Recognition of the SurA PpiC domain by a helical minibinder

A binder that covers a hydrophobic hollow must also deal with the polar groups around it, which give up water only at a cost. The PpiC domain of the Escherichia coli chaperone SurA posed this problem, with aromatic and aliphatic side chains lying beside loops rich in charges and exposed backbone. All structures and outcomes here were computed rather than measured, each mutation being judged by how its predicted interface was rated.

Target sequence: VTEVHARHILLKPSPIMTDEQARVKLEQIAADIKSGKTTFAAAAKEFSQDPGSANQGGDLGWATPDIFDPAFRDALTRLNKGQMSAPVHSSFGWHLIELLD

Starting minibinder of 82 residues: LSRREKVEVFADYFRRIMEALEAGDYDRAFRLFKEMVSMAEKFYEEGVEIDYASTPAFSVAARKFKDQKGFKEVIRRALARR

Predicted starting complex, target first:
Amino acid sequence: VTEVHARHILLKPSPIMTDEQARVKLEQIAADIKSGKTTFAAAAKEFSQDPGSANQGGDLGWATPDIFDPAFRDALTRLNKGQMSAPVHSSFGWHLIELLD
Amino acid sequence: LSRREKVEVFADYFRRIMEALEAGDYDRAFRLFKEMVSMAEKFYEEGVEIDYASTPAFSVAARKFKDQKGFKEVIRRALARR
Repeated sequence: VTEVHARHILLKPSPIMTDEQARVKLEQIAADIKSGKTTFAAAAKEFSQDPGSANQGGDLGWATPDIFDPAFRDALTRLNKGQMSAPVHSSFGWHLIELLD
Repeated sequence: LSRREKVEVFADYFRRIMEALEAGDYDRAFRLFKEMVSMAEKFYEEGVEIDYASTPAFSVAARKFKDQKGFKEVIRRALARR
């Protein structure tokens, strides 16, 4: 299978959010998703700093993993269908990644 | 436009691009992609730099246009201010 369907949430460190704060925030978001307090899509709309996907629940559509930043790609290719990653650090910042298909 | 409103401009372009791609209308999708890059250049001239291109969503969209005439120049423009 050369293409996968994935979604993600991006937090970028900034003057008001350190690298560690971004990672910890994603850990909190992941816990809320796992517990059912929110959904991945709702969290992406509220928190994600990727303007290309945030308003669509983080949905990236179908793509081959090779187009992505190496850290993002490596994390994505380790996921099983329906699985959400732990926070992943890429050159863009910090991500939660979910493989949808 | 405020910075937040300018960010929403990019979100709207990405949404419309993805809708066009899902419909198989690659010509319209690429025209929207070029408009988005041009809008970013306009915002930069106004003193506002929004990092829409250092994201996975941009990578996905850009890959869909690799065979379009003018693709390499548009990508060069999109990445020039980073």

In the starting model, binder Pro56 on helix 3 sat among target His8, Leu60, Phe68, Phe72, Phe92 and His95. The preceding binder loop met target Lys12 and Asp50, while helix 1 ran beside the target loop bearing Pro51, Gly52 and Asn55. Each variant was made from the current lead, initially this design, and compared with it. Mutations always refer to the binder.

The variant p.Arg15Leu + p.Thr55Ser was a far poorer predicted binder. Arg15 on helix 1 had only grazed target Gln56, whereas Thr55 in the binder loop had rested against target Asp50 and hydrogen-bonded to it. The variant could not be placed reliably, and the loss could not be assigned to either mutation.

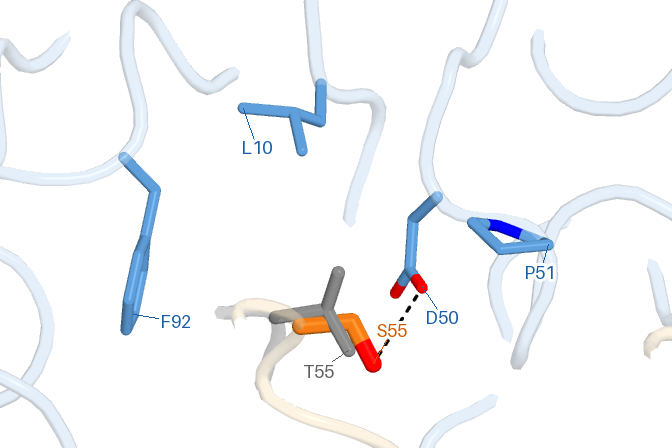
The p.Thr55Ser site, with the old side chain in gray, the new one in orange, and target Leu10, Asp50, Pro51 and Phe92 in blue. These views use one predicted model apiece and draw its polar contacts as dashes; the text follows the consensus of the predictions, so the two can differ.

With p.Arg15Tyr + p.Ala57Arg, computed binding went down sharply. Binder Ala57 on helix 3 had lain against target Gly52 and made a backbone hydrogen bond to target Asp50. So close an approach may have left no room for arginine, though no dependable pose emerged and the tyrosine could also have contributed.

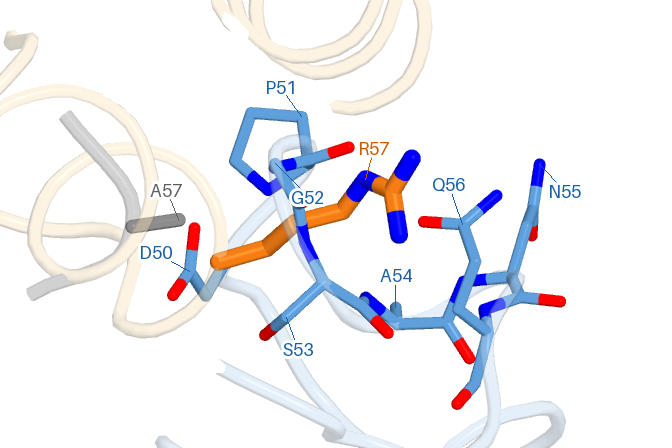
The p.Ala57Arg mutation laid onto the earlier pose, beside the target loop from Asp50 to Gln56.

The single mutation p.Val60Trp weakened the modelled interaction. The valine on helix 3 had fitted against target Ala63, Ile67 and Phe68. The new binding geometry was uncertain, but an indole ring was plausibly too large for this hydrophobic patch.

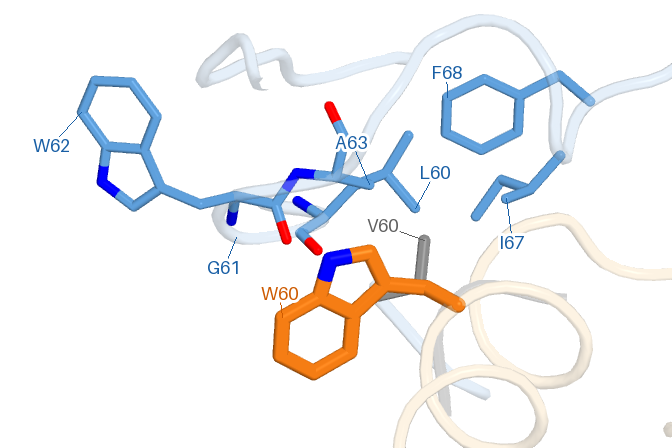
The p.Val60Trp mutation overlaid on the earlier pose, near target Trp62, Ala63, Ile67 and Phe68.

The p.Ala57Leu variant was predicted to bind much more weakly. It gave no trustworthy pose, but here the loss belonged to position 57 alone. Leucine, like arginine, probably crowded target Gly52 and held the binder backbone away from target Asp50.

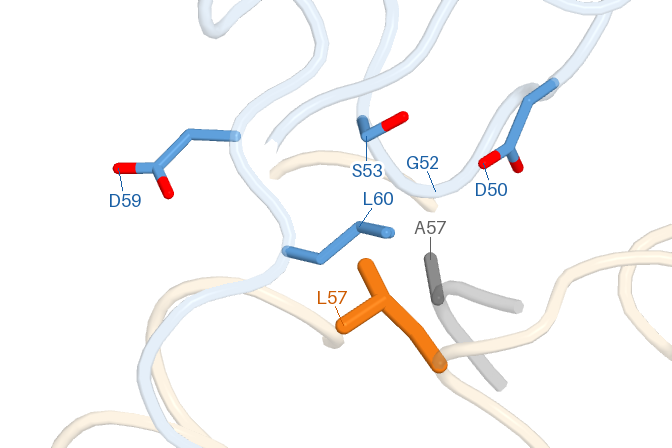
The p.Ala57Leu site with target Asp50, Gly52, Ser53 and Leu60.

Computed binding was about the same after p.Val7Leu. The longer side chain on helix 1 made fuller contact with target Pro51, while binder Glu8 lost its hydrogen bond to target Asn55. Gain and loss may have cancelled, and the mutation was not kept.

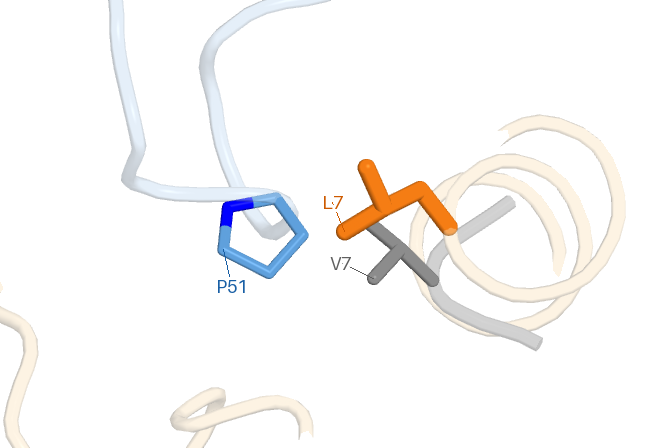
The p.Val7Leu site beside target Pro51.

The pair p.Glu8Gln + p.Thr55Leu was predicted to bind far worse. The original residues had hydrogen-bonded to target Asn55 and Asp50, respectively. Glutamine can still form such bonds, but a leucine side chain offers a carboxylate nothing, making it the likelier cause. No reliable complex was available to check this.

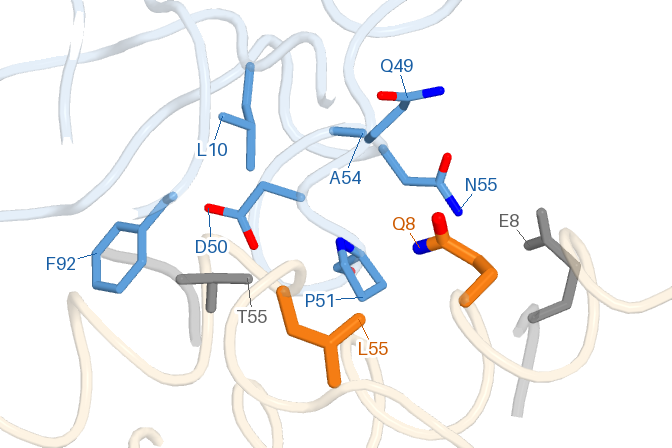
The p.Glu8Gln + p.Thr55Leu variant laid onto the earlier pose, with target Asp50, Pro51, Asn55 and Phe92.

The p.Met18Ile mutation left the modelled interaction essentially unchanged. Methionine on helix 1 had made no steady contact, and isoleucine merely brushed target Gly52 and Gln56, apparently too lightly to matter. The starting design remained the current lead.

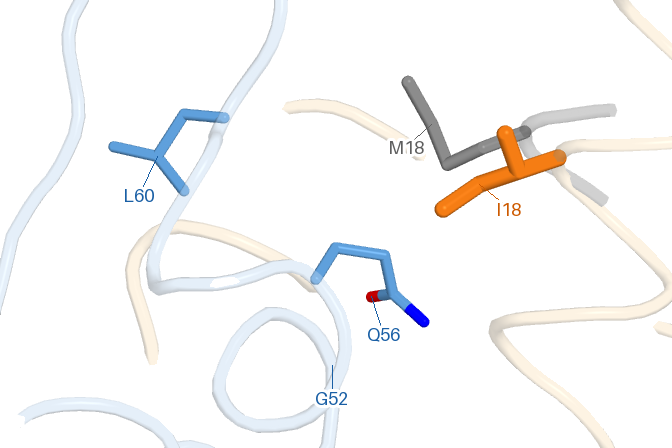
The p.Met18Ile site with target Gly52, Gln56 and Leu60.

For p.Phe14Ile + p.Asp51Glu, computed binding fell steeply. Phe14 on helix 1 had covered target Gly52, and Asp51 in the binder loop had formed a salt bridge with target Lys12. Glycine leaves backbone exposed for a flat ring to lie on, and salt bridges depend on reach as well as charge. Either mutation could have hurt, and the pose was unresolved.

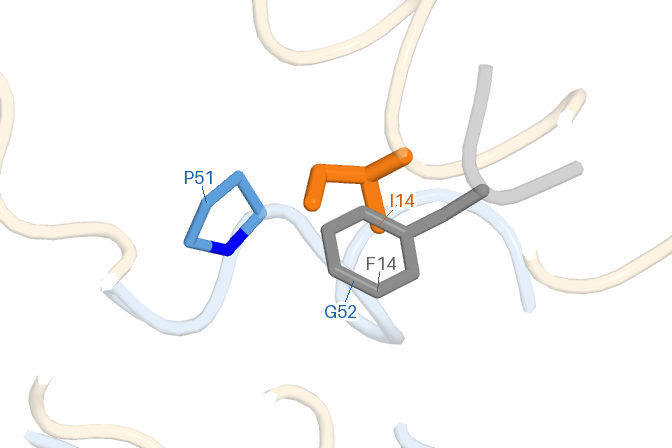
The p.Phe14Ile site beside target Pro51 and Gly52.

The variant p.Phe10Val + p.Pro56Leu was a poorer predicted binder. Phe10 on helix 1 had leaned on target Pro51, and binder Pro56 had occupied the aromatic hollow. Proline's compact ring probably suited both the hollow and the start of a helix, but the paired mutations and an uncertain pose left this unproven.

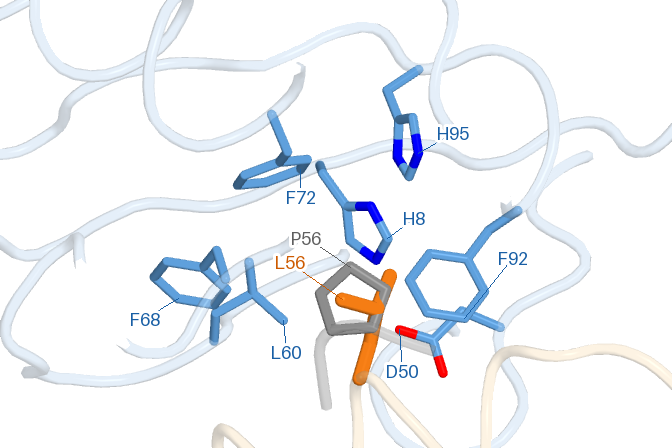
The p.Pro56Leu site among target His8, Leu60, Phe68, Phe72, Phe92 and His95.

The p.Met18Arg variant was predicted to bind much more tightly. Where methionine had lacked a steady partner, arginine formed a salt bridge with target Asp59 and a hydrogen bond to its backbone. Its length and positive charge seemed to supply what isoleucine had not. This variant became the current lead.

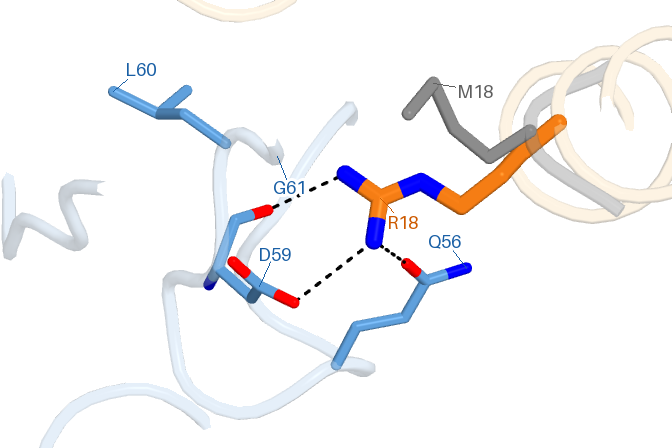
The p.Met18Arg site with target Gln56, Asp59, Leu60 and Gly61.

With p.Glu49Phe + p.Arg63His, computed binding went up, and both mutations were carried forward. Binder loop position 49 had no steady target contact before or after, and histidine on helix 3 lay against target Ile67 as arginine had. The contacts did not explain the gain.

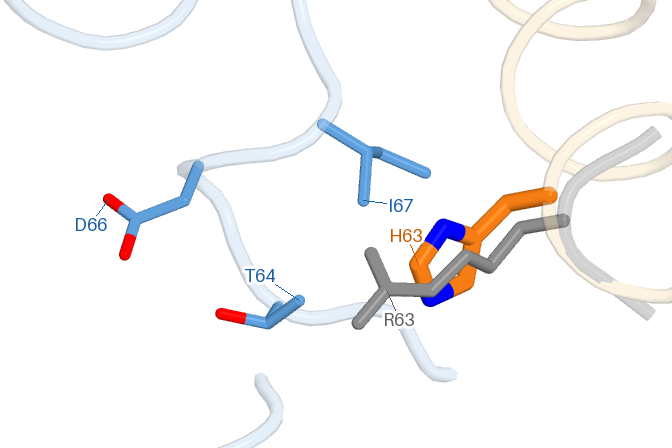
The p.Arg63His site near target Thr64, Asp66 and Ile67.

The modelled interaction grew weaker with p.Ala11Ser + p.His63Arg. Ala11 on helix 1 had lightly touched target Pro51 and Asn55, and serine added a hydrogen bond to the backbone of that proline. The restored arginine still met target Ile67. The hydroxyl may not have repaid its loss of water, or histidine may have suited position 63 better.

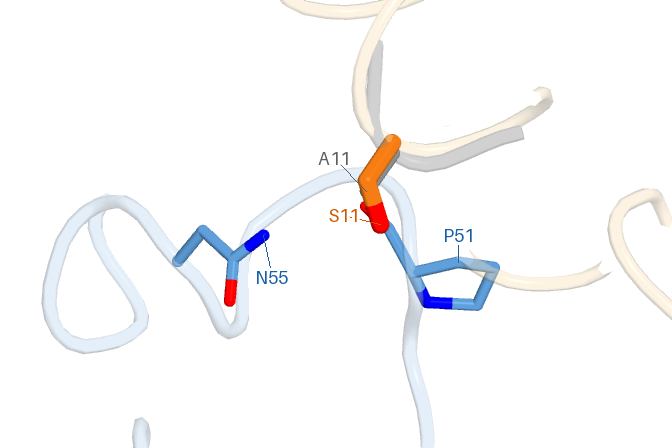
The p.Ala11Ser site with target Pro51 and Asn55.

The combination p.Ala11Thr + p.Arg15Lys was predicted to bind worse. Threonine hydrogen-bonded to the backbone of target Pro51 and pressed against target Asn55, which lost its bond to binder Glu8. Lysine, like arginine, only skimmed target Gln56. A new polar contact may thus have displaced an existing one, although the lysine's share was unknown.

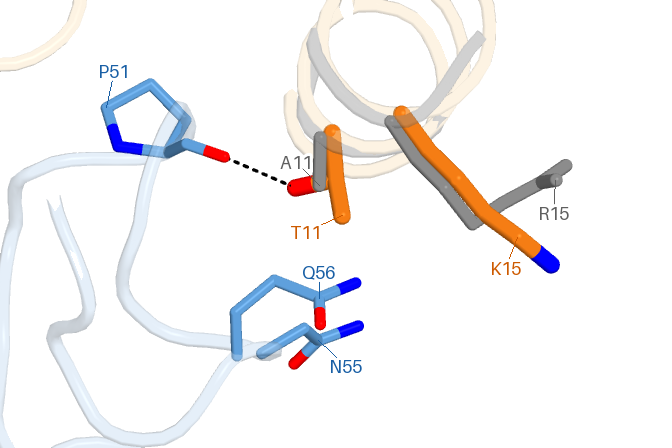
The p.Ala11Thr + p.Arg15Lys sites beside target Pro51, Asn55 and Gln56.

Computed binding dropped greatly with p.Tyr52Asn + p.Val60Ala. Binder loop position 52 stayed at the fringe of target Pro51. Alanine scarcely reached target Leu60, Ile67 and Phe68, whereas valine had sat firmly against the latter two. Lost hydrophobic contact was a plausible cause, and a new salt bridge from binder Lys64 to target Glu3 did not rescue the variant.

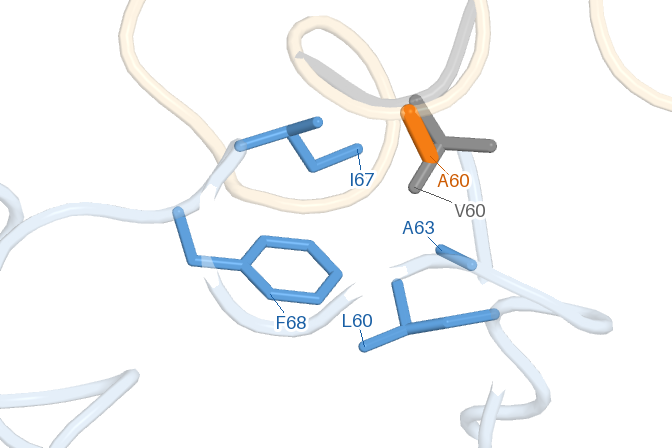
The p.Val60Ala site with target Leu60, Ala63, Ile67 and Phe68.

The variant p.Phe10Ile + p.Phe65Leu was a better predicted binder and became the current lead. Isoleucine kept the contact with target Pro51, so an aromatic ring was not required there. Position 65 on helix 3 had no steady target partner in either form. The contacts did not reveal which mutation helped, or why.

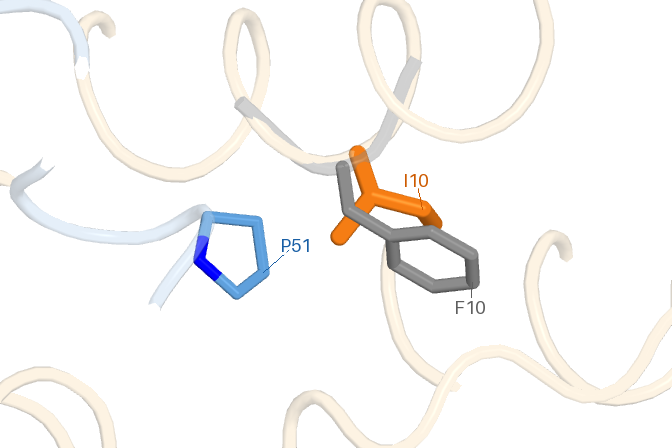
The p.Phe10Ile site beside target Pro51.

On its own, p.Thr55Ser lowered computed binding. Serine preserved both the hydrogen bond and the close contact with target Asp50, while binder Asp51 traded its packing against target Lys12 for a backbone hydrogen bond. Threonine's methyl group may therefore have helped to hold the loop in shape.

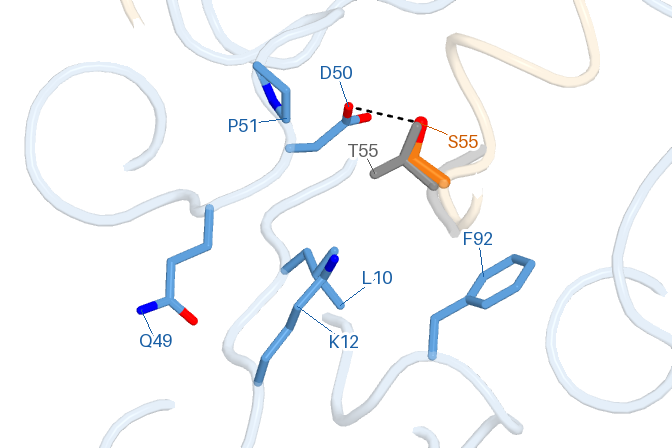
The p.Thr55Ser site with target Leu10, Lys12, Asp50 and Phe92.

The pair p.Phe14Asn + p.Arg82Tyr was predicted to bind more weakly. Asparagine still met target Gly52 but lacked the ring's contact with target Pro51, and the binder's terminal residue lost a faint contact with target Phe92. Binder Arg18 gained contact with target Leu60. Reduced cover of the target loop seemed the likelier cause of the decline.

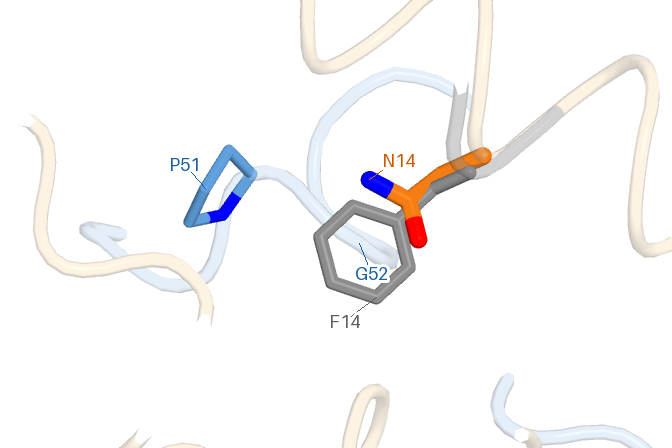
The p.Phe14Asn site with target Pro51 and Gly52.

With p.Val7Arg + p.Val60Tyr, the modelled interaction weakened. Arg7 lay against target Pro51 and hydrogen-bonded to the backbone of target Ser48, and binder Arg18 reached target Leu60. Tyrosine, however, met target Ala63 and Ile67 and lost valine's contact with Phe68. As with tryptophan, a large ring appeared to fit poorly.

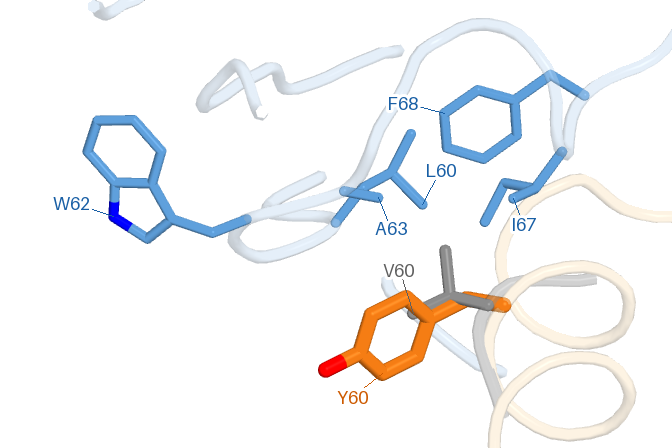
The p.Val60Tyr site near target Trp62, Ala63, Ile67 and Phe68.

The variant p.Phe14Arg + p.Asp51Glu was a much poorer predicted binder. Arginine found no steady contact where the ring had covered target Pro51 and Gly52, and glutamate only grazed target Lys12, without the salt bridge. The binder shifted, parting its Glu8 from target Asn55 and its Ile10 from target Pro51. Either mutation might have unseated it.

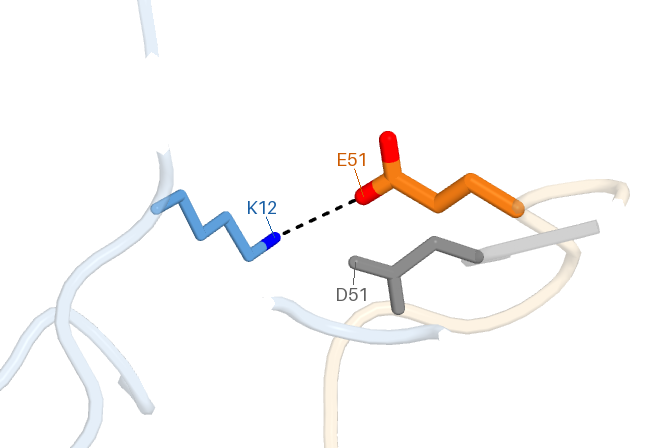
The p.Asp51Glu site beside target Lys12, with the old binder laid onto the new pose.

The best design overall carried p.Phe10Ile + p.Met18Arg + p.Glu49Phe + p.Arg63His + p.Phe65Leu. It was predicted to bind far better than the start, through a confidently modelled interface.

Its sequence: LSRREKVEVIADYFRRIREALEAGDYDRAFRLFKEMVSMAEKFYEEGVFIDYASTPAFSVAAHKLKDQKGFKEVIRRALARR

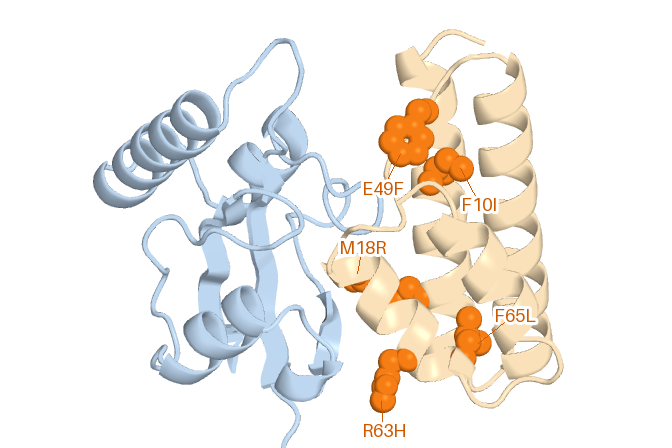
The whole final complex, with the target in pale blue, the binder in pale orange, and side chains that differ from the start as orange spheres.

At the centre of the site, the predictions favored close fit: binder Pro56 in the aromatic hollow, a small Ala57 against target Gly52, Thr55 bonded to target Asp50, and a medium-sized Val60 on target Ile67 and Phe68. At the rim, the clearest gain came from binder Arg18 reaching target Asp59, although the final model retained only its hydrogen bond to that residue's backbone. Paired mutations gave less direct support to binder Phe14 and Ile10 over the target's Pro51 loop, Asp51 opposite target Lys12, and His63 beside target Ile67. Hydrogen bonds from binder Glu8 to target Asn55, from the binder's Ser54 backbone to target Lys12, and from binder Lys64 to the backbone of target Trp62 completed the interface.

The predictions disfavored bulk at binder position 57, large rings at 60 and serine at 55. Less certainly, they also disfavored shrinking Val60, adding a hydroxyl at 11, lengthening Asp51, or replacing Phe14 or Pro56.